Designing a minibinder for a Pontixanthobacter HdeA/HdeB family protein

Target sequence: MLNTFKYLPLVVAAAFAVPAAAQSDEEIYEGGVNCGALHSYISGALQDADEQAAGQAFESATRFFMLALVRNEETAENDMQKIVDSLIERIEGMESDTEIEEFIAAGIKRCEAFRESVAEEYDAIEFEDEAQEEPQAEE

Starting binder sequence: DLSEFFERMLLYVKLIKILVKVFKKLKEKGEPVTEEILKKVFKEHPDLFSKVTEKELKSIILLALFVANR

All structures and binding effects described here are computed predictions, not measurements.

Relative to the starting design, is the F66I variant predicted to be a tighter or a looser binder? Much looser, in the model. In the binder's fourth helix, Phe66 rests against target Met66, Val70, Ala124 and Ile125. With isoleucine, the complex cannot be modelled with confidence. The smaller, branched side chain probably cannot span this hydrophobic patch as a ring does.

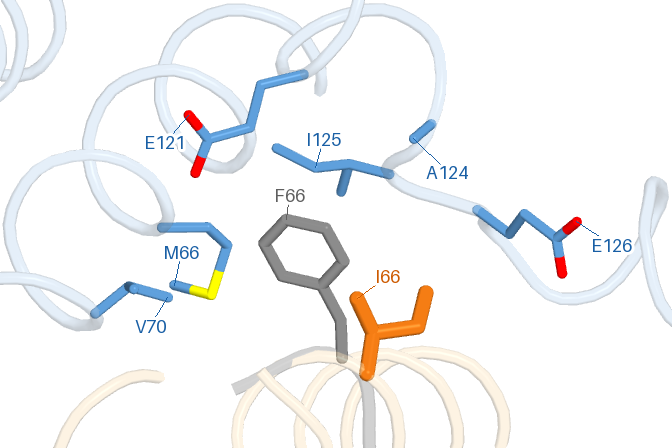
F66I laid onto the earlier pose near target Met66, Val70, Ala124 and Ile125, with the old side chain gray, the new one orange and target residues blue. In every panel, a dashed line is a polar contact in that particular model; the text follows the consensus of the predictions, so the two can differ.

Is the binder expected to hold the target better with L63H? Yes, far better in the model. Leu63, also in the fourth helix, touches target Thr62, Met66 and Phe127. Histidine keeps the last two and adds a hydrogen bond to the backbone of target Glu126. A ring that can both pack and bond seems to suit this partly polar spot. The variant becomes the running best.

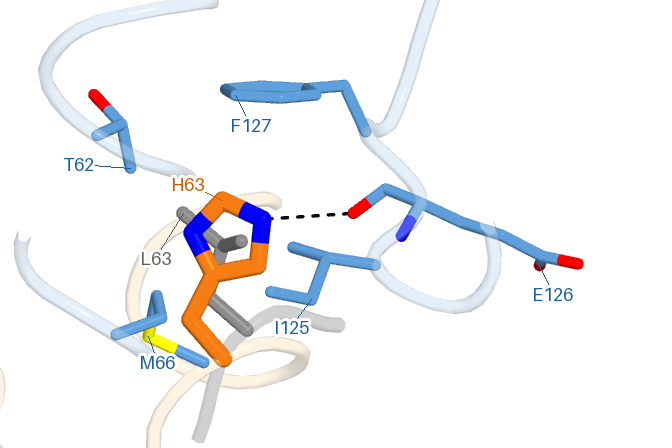
L63H beside target Thr62, Met66, Glu126 and Phe127.

Suppose R8Y+K21N were introduced. What would happen to predicted binding? It would probably weaken sharply. In the binder's first helix, tyrosine meets target Phe58 just as Arg8 does, while Asn21 gives up the lysine's faint contact with target Glu74. Binder Leu2 also leaves target Ile88, Ile91 and Glu92. Removing two positive charges may hurt against this acidic target, but neither replacement can be singled out.

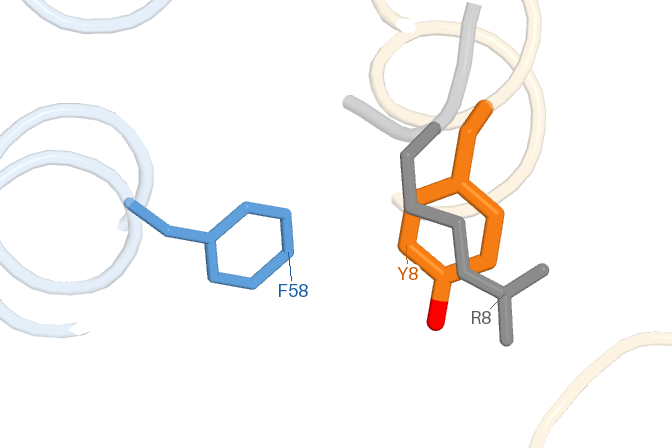
R8Y beside target Phe58.

Rank M9F against the running best: which is predicted to bind more strongly? The running best, by a wide margin. Binder Met9 lies among target Ser40, Phe58, Ala61, Thr62, Phe65 and Met80. Phenylalanine keeps all but Phe65, and nearby binder Phe5 and Phe6 lose touch with target Tyr41 and Leu87, respectively. In this setting, the rigid ring may fit less easily than flexible methionine.

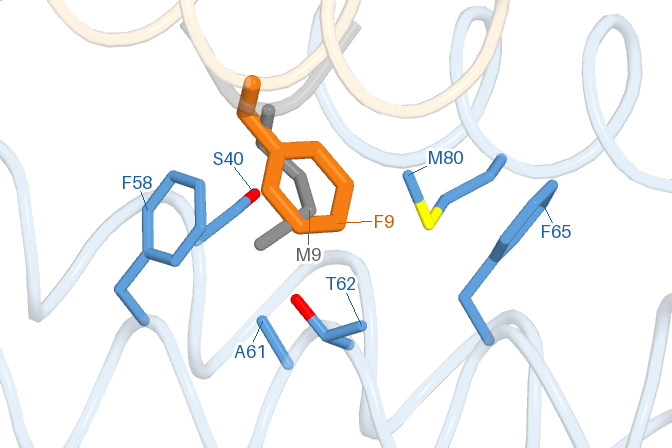
M9F among target Ser40, Phe58, Ala61, Thr62, Phe65 and Met80.

Is the M9F+K17T variant expected to be tighter or looser than the running best? Tighter, the model predicts. Binder Phe9 now reaches target Gly36 along with Ser40, Phe58, Ala61 and Met80. Two turns along the helix, Thr17 trades the lysine's salt bridge to target Glu77 for packing against Leu69 and Glu77. Since M9F alone fares badly, K17T makes the difference here, perhaps by letting the helix settle around the ring. Both replacements are carried forward.

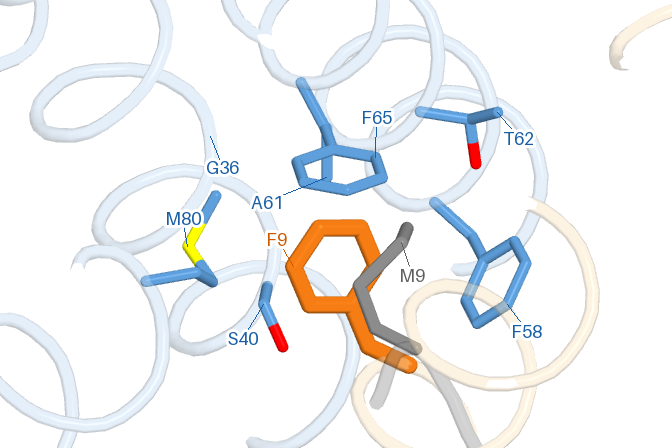
M9F with target Gly36, Ser40, Phe58, Ala61 and Met80.

Is the binder expected to bind better with L2N+V13I? No, predicted binding is worse. Near the binder's N-terminus, Leu2 covers target Ile88, Ile91 and Glu92, whereas polar asparagine finds no lasting partner. Binder Ile13 touches target Phe65 and Glu77, as valine does. Binder Phe5 and Phe6 both lose target Tyr41. This trial alone cannot divide the cost between the replacements.

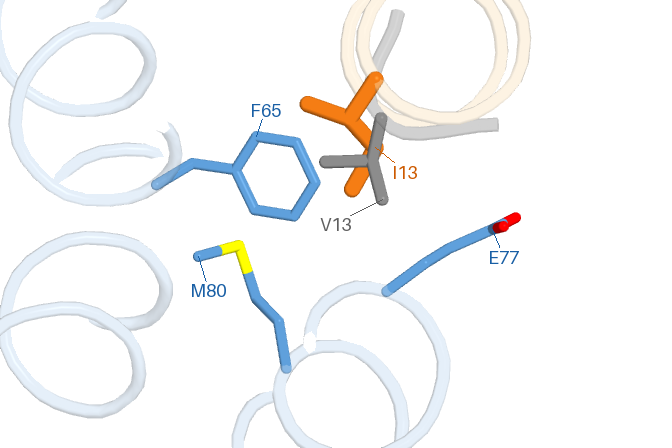
V13I near target Phe65, Glu77 and Met80.

What would happen to computed binding if F5V+V13Y were introduced? It would likely fall a long way. Binder Phe5 lies over target Tyr41, Gly44 and Ala45, and the shorter valine makes no dependable contact. Tyr13 reaches target Phe58, Ala61, Thr62, Phe65 and Met80 and hydrogen-bonds to Thr62, but leaves Glu77. The loss could come from the missing ring, from crowding by the new one, or from both.

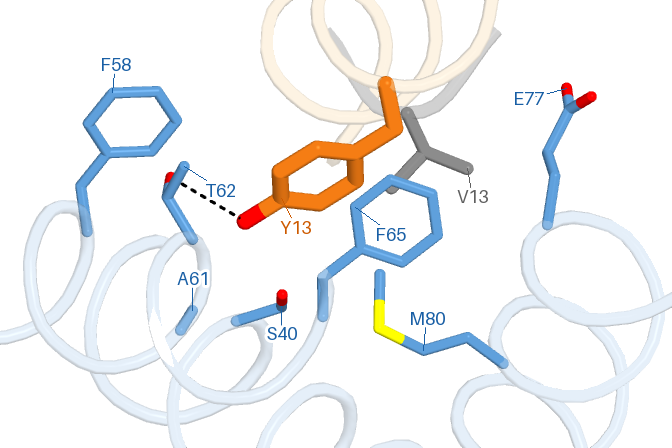
V13Y among target Phe58, Ala61, Thr62, Phe65, Glu77 and Met80.

Which is expected to bind more strongly, V13I alone or the running best? The running best appears much stronger in the model. Isoleucine adds target Met80 to the valine's partners, Phe65 and Glu77. However, binder Leu2 moves off target Ile88, Ile91 and Glu92 toward Gly44. One extra carbon in the middle of the interface may be enough to shift the helix. The earlier loss with L2N+V13I therefore need not come from L2N.

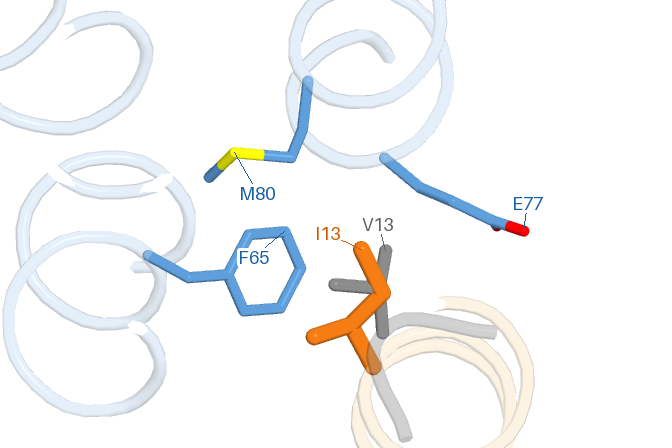
V13I with target Phe65, Glu77 and Met80.

Is the F6G variant predicted to be a tighter or a looser binder than the running best? Far looser, as modelled. Binder Phe6 nestles among target Ser40, Tyr41, Val84, Leu87 and Ile88, while glycine only grazes Ser40 and Val84. Removing the ring probably empties a largely hydrophobic pocket, and glycine also tends to destabilize helices.

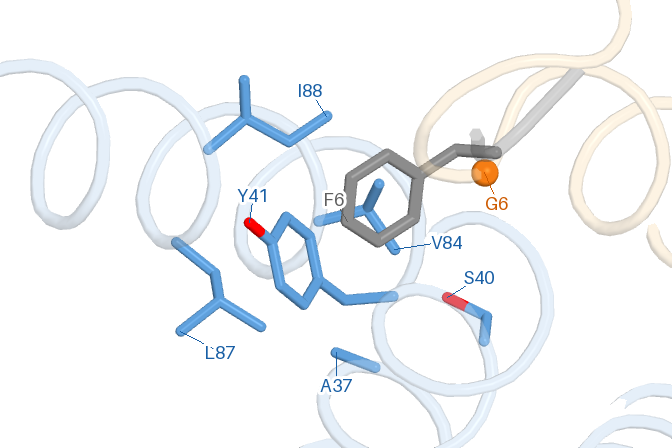
F6G beside target Ser40, Tyr41, Val84, Leu87 and Ile88.

Does the binder do better with F6H+V13E? No, it is predicted to do far worse, and no reliable bound arrangement emerges. Histidine puts a polar ring where binder Phe6 meets target Val84, Leu87 and Ile88. Glutamate puts a negative charge where binder Val13 meets target Phe65 and the acidic Glu77. Either mismatch could be responsible.

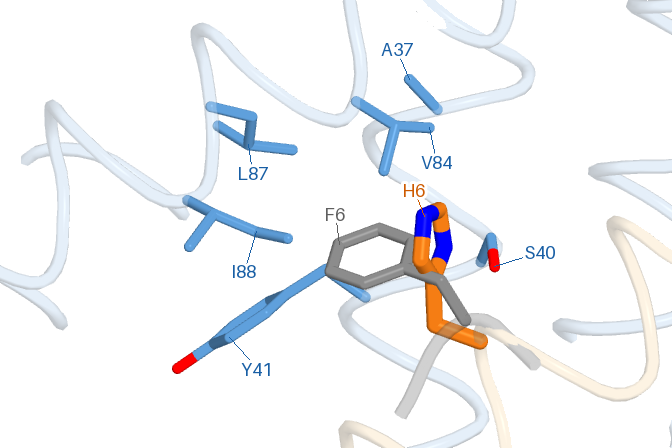
F6H laid onto the earlier pose near target Tyr41, Val84, Leu87 and Ile88.

Suppose the binder carried I16L. How would modelled binding respond? It would probably weaken. Binder Ile16 only brushes target Thr62 and Leu69, while leucine sits firmly against Phe65 and Leu69. Further up the helix, though, binder Leu2 loses target Ile91, and binder Phe5 loses Tyr41 and Ala45. The local gain seems to come at the expense of the N-terminal fit.

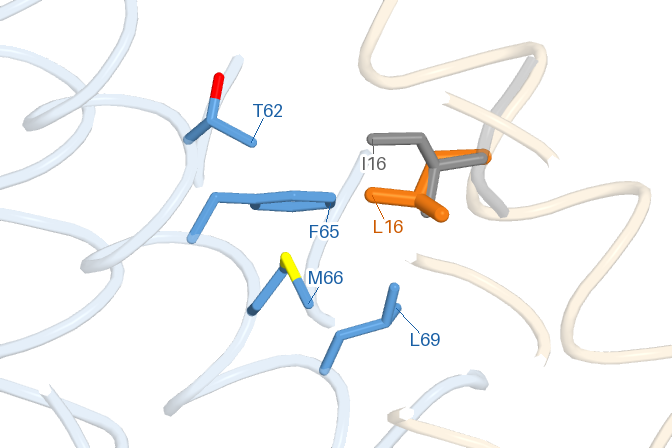
I16L near target Thr62, Phe65, Met66 and Leu69.

Rank F5H+L10F against the running best: which is stronger in the model? Neither; their predicted binding is about equal. Binder His5 gives up the phenylalanine's contacts with target Tyr41 and Ala45 but hydrogen-bonds to the backbone of Ser40 and Gly44. Binder Phe10 adds target Met80 and Gln81 to the leucine's Val84, while binder Leu2 leaves its usual patch. Gains and losses appear to cancel, and the pair is not kept.

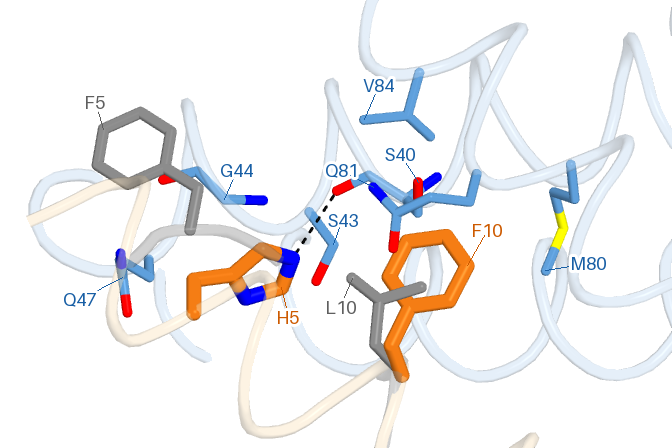
F5H+L10F near target Ser40, Gly44, Met80, Gln81 and Val84, with the old binder laid onto the new pose.

Is the T17F variant expected to be tighter or looser than the running best? It is predicted to be much looser. Binder Thr17 fits against target Leu69 and Glu77, and with phenylalanine the model finds no trustworthy placement. A bulky, rigid ring is probably hard to accommodate at this partly acidic site.

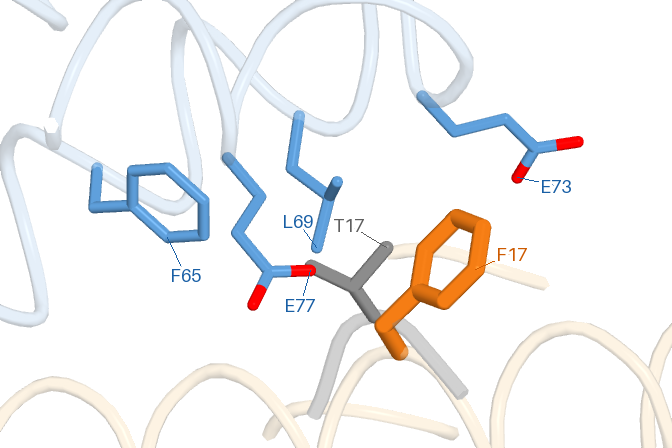
T17F near target Phe65, Leu69, Glu73 and Glu77.

Does L10P+F66N improve predicted binding? No, computed binding is far worse. Binder Pro10 loses the leucine's contact with target Val84 and only skims Glu77 and Gln81. Binder Asn66 retains little of the ring's packing on target Met66, Ala124 and Ile125. Proline tends to break helices and asparagine covers hydrophobic surfaces poorly, so both may contribute.

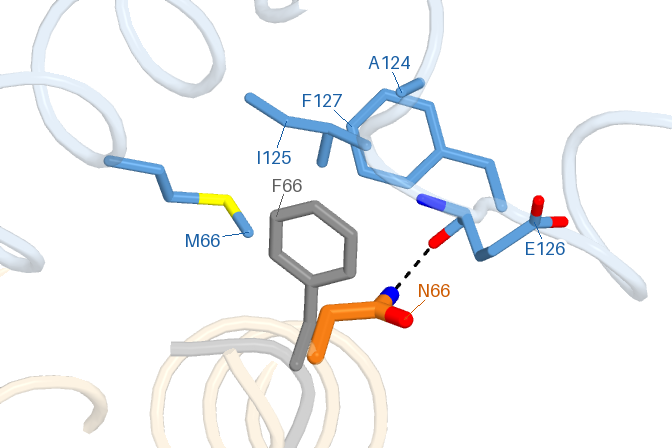
F66N near target Met66, Ala124, Ile125 and Glu126.

What would S50G+F66W do to predicted binding? It would likely improve it. Position 50, in the binder's third helix, has no regular target contact as either serine or glycine. Binder Trp66 keeps the phenylalanine's partners, target Met66, Ala124 and Ile125, and hydrogen-bonds to the Ala124 backbone. Nearby, binder His63 gains a hydrogen bond to target Glu59. The contacts point toward tryptophan, though neither replacement is tested alone. Both join the running best.

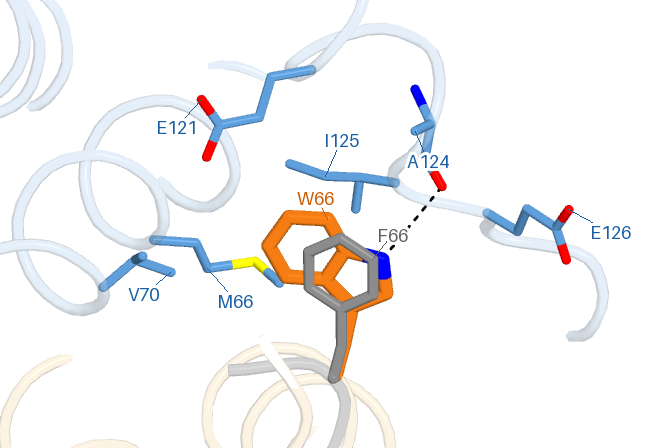
F66W beside target Met66, Val70, Ala124 and Ile125.

Which is predicted to bind more strongly, V13I+K55L or the running best? The running best, and the computed gap is large. Binder position 55 stays clear of the target as lysine or leucine. Binder Ile13 again adds target Met80, and binder Leu2 again leaves target Ile88, Ile91 and Glu92. The resemblance to V13I alone suggests the same crowding.

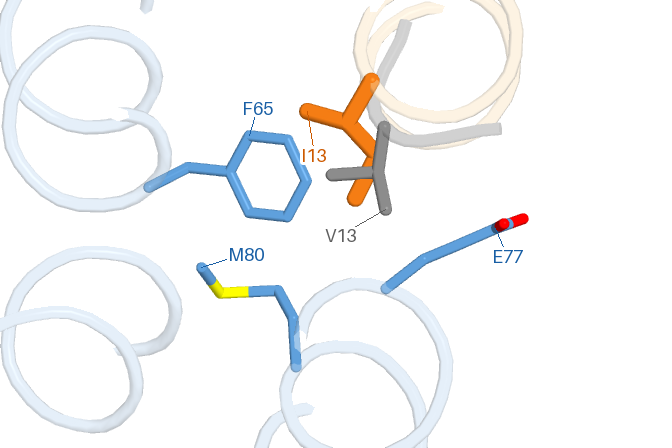
V13I against target Phe65, Glu77 and Met80.

Is the Y12V+V67S variant modelled as a tighter or a looser binder than the running best? Looser, according to the prediction. Binder position 12 still touches target Phe58 after shrinking to valine. Binder Val67 packs against target Met66, Leu69 and Val70, whereas serine hardly reaches the last two. Thinner hydrophobic cover is a plausible cause, though the two replacements cannot be separated.

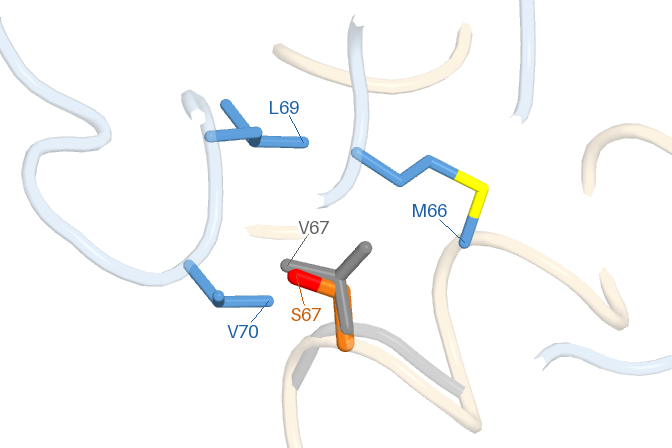
V67S near target Met66, Leu69 and Val70.

Is the binder predicted to bind better with L62N? No, about the same in the model. Binder Leu62 only grazes target Asp129, and asparagine instead rests on Phe127. This position at the rim seems to contribute little either way, and the replacement is not kept.

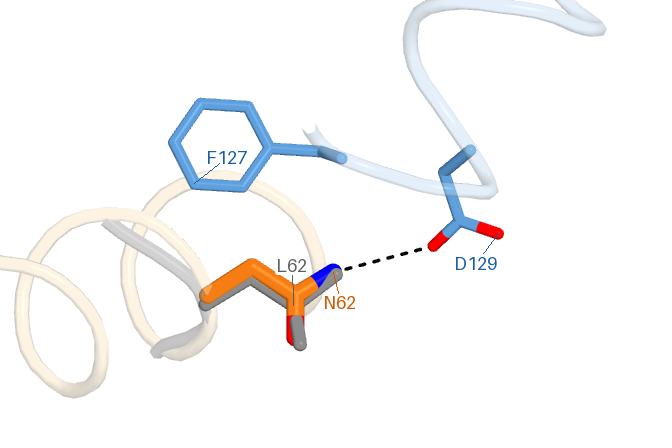
L62N near target Phe127 and Asp129.

The best design overall carries M9F+K17T+S50G+L63H+F66W and is predicted to bind far better than the start, with a confidently modelled interface.

Final binder sequence: DLSEFFERFLLYVKLITILVKVFKKLKEKGEPVTEEILKKVFKEHPDLFGKVTEKELKSIILHALWVANR

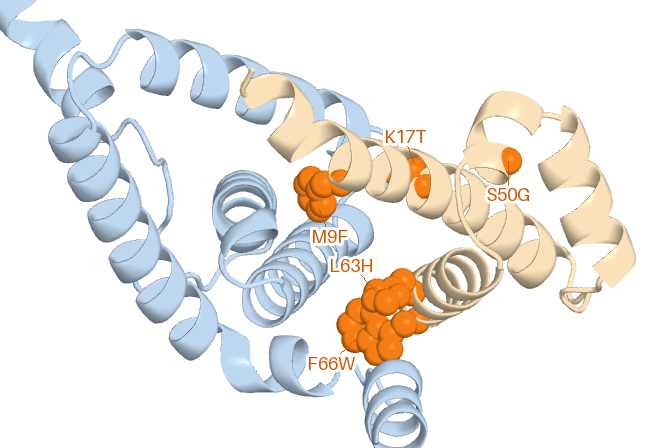
The final complex, with the target pale blue, the binder pale orange and side chains that differ from the start as orange spheres.

What does this target want from a binder? Along the binder's first helix, the predictions favor a large hydrophobic ring at position 6, facing target Tyr41, Val84, Leu87 and Ile88. They favor Phe9 when paired with compact Thr17, valine at position 13 and isoleucine at 16. Binder Leu2 and Phe5 cover the end of this surface, though some rearrangement there is tolerated. Binder Lys14, Lys21 and Lys24 form modelled salt bridges with target Glu77, Glu74 and Glu73, respectively.

On the binder's fourth helix, the predictions favor rings that can also hydrogen-bond: His63 by target Glu59 and Phe127, and Trp66 by target Met66, Ala124 and Ile125. Binder Val67 supplies hydrophobic cover beside them. The predictions argue against shrinking binder position 6 or 66, enlarging position 13, placing a bulky ring at 17 and, less directly, putting proline in the first helix. An added local contact is no guarantee of better predicted binding, since it often comes with losses elsewhere along the helix.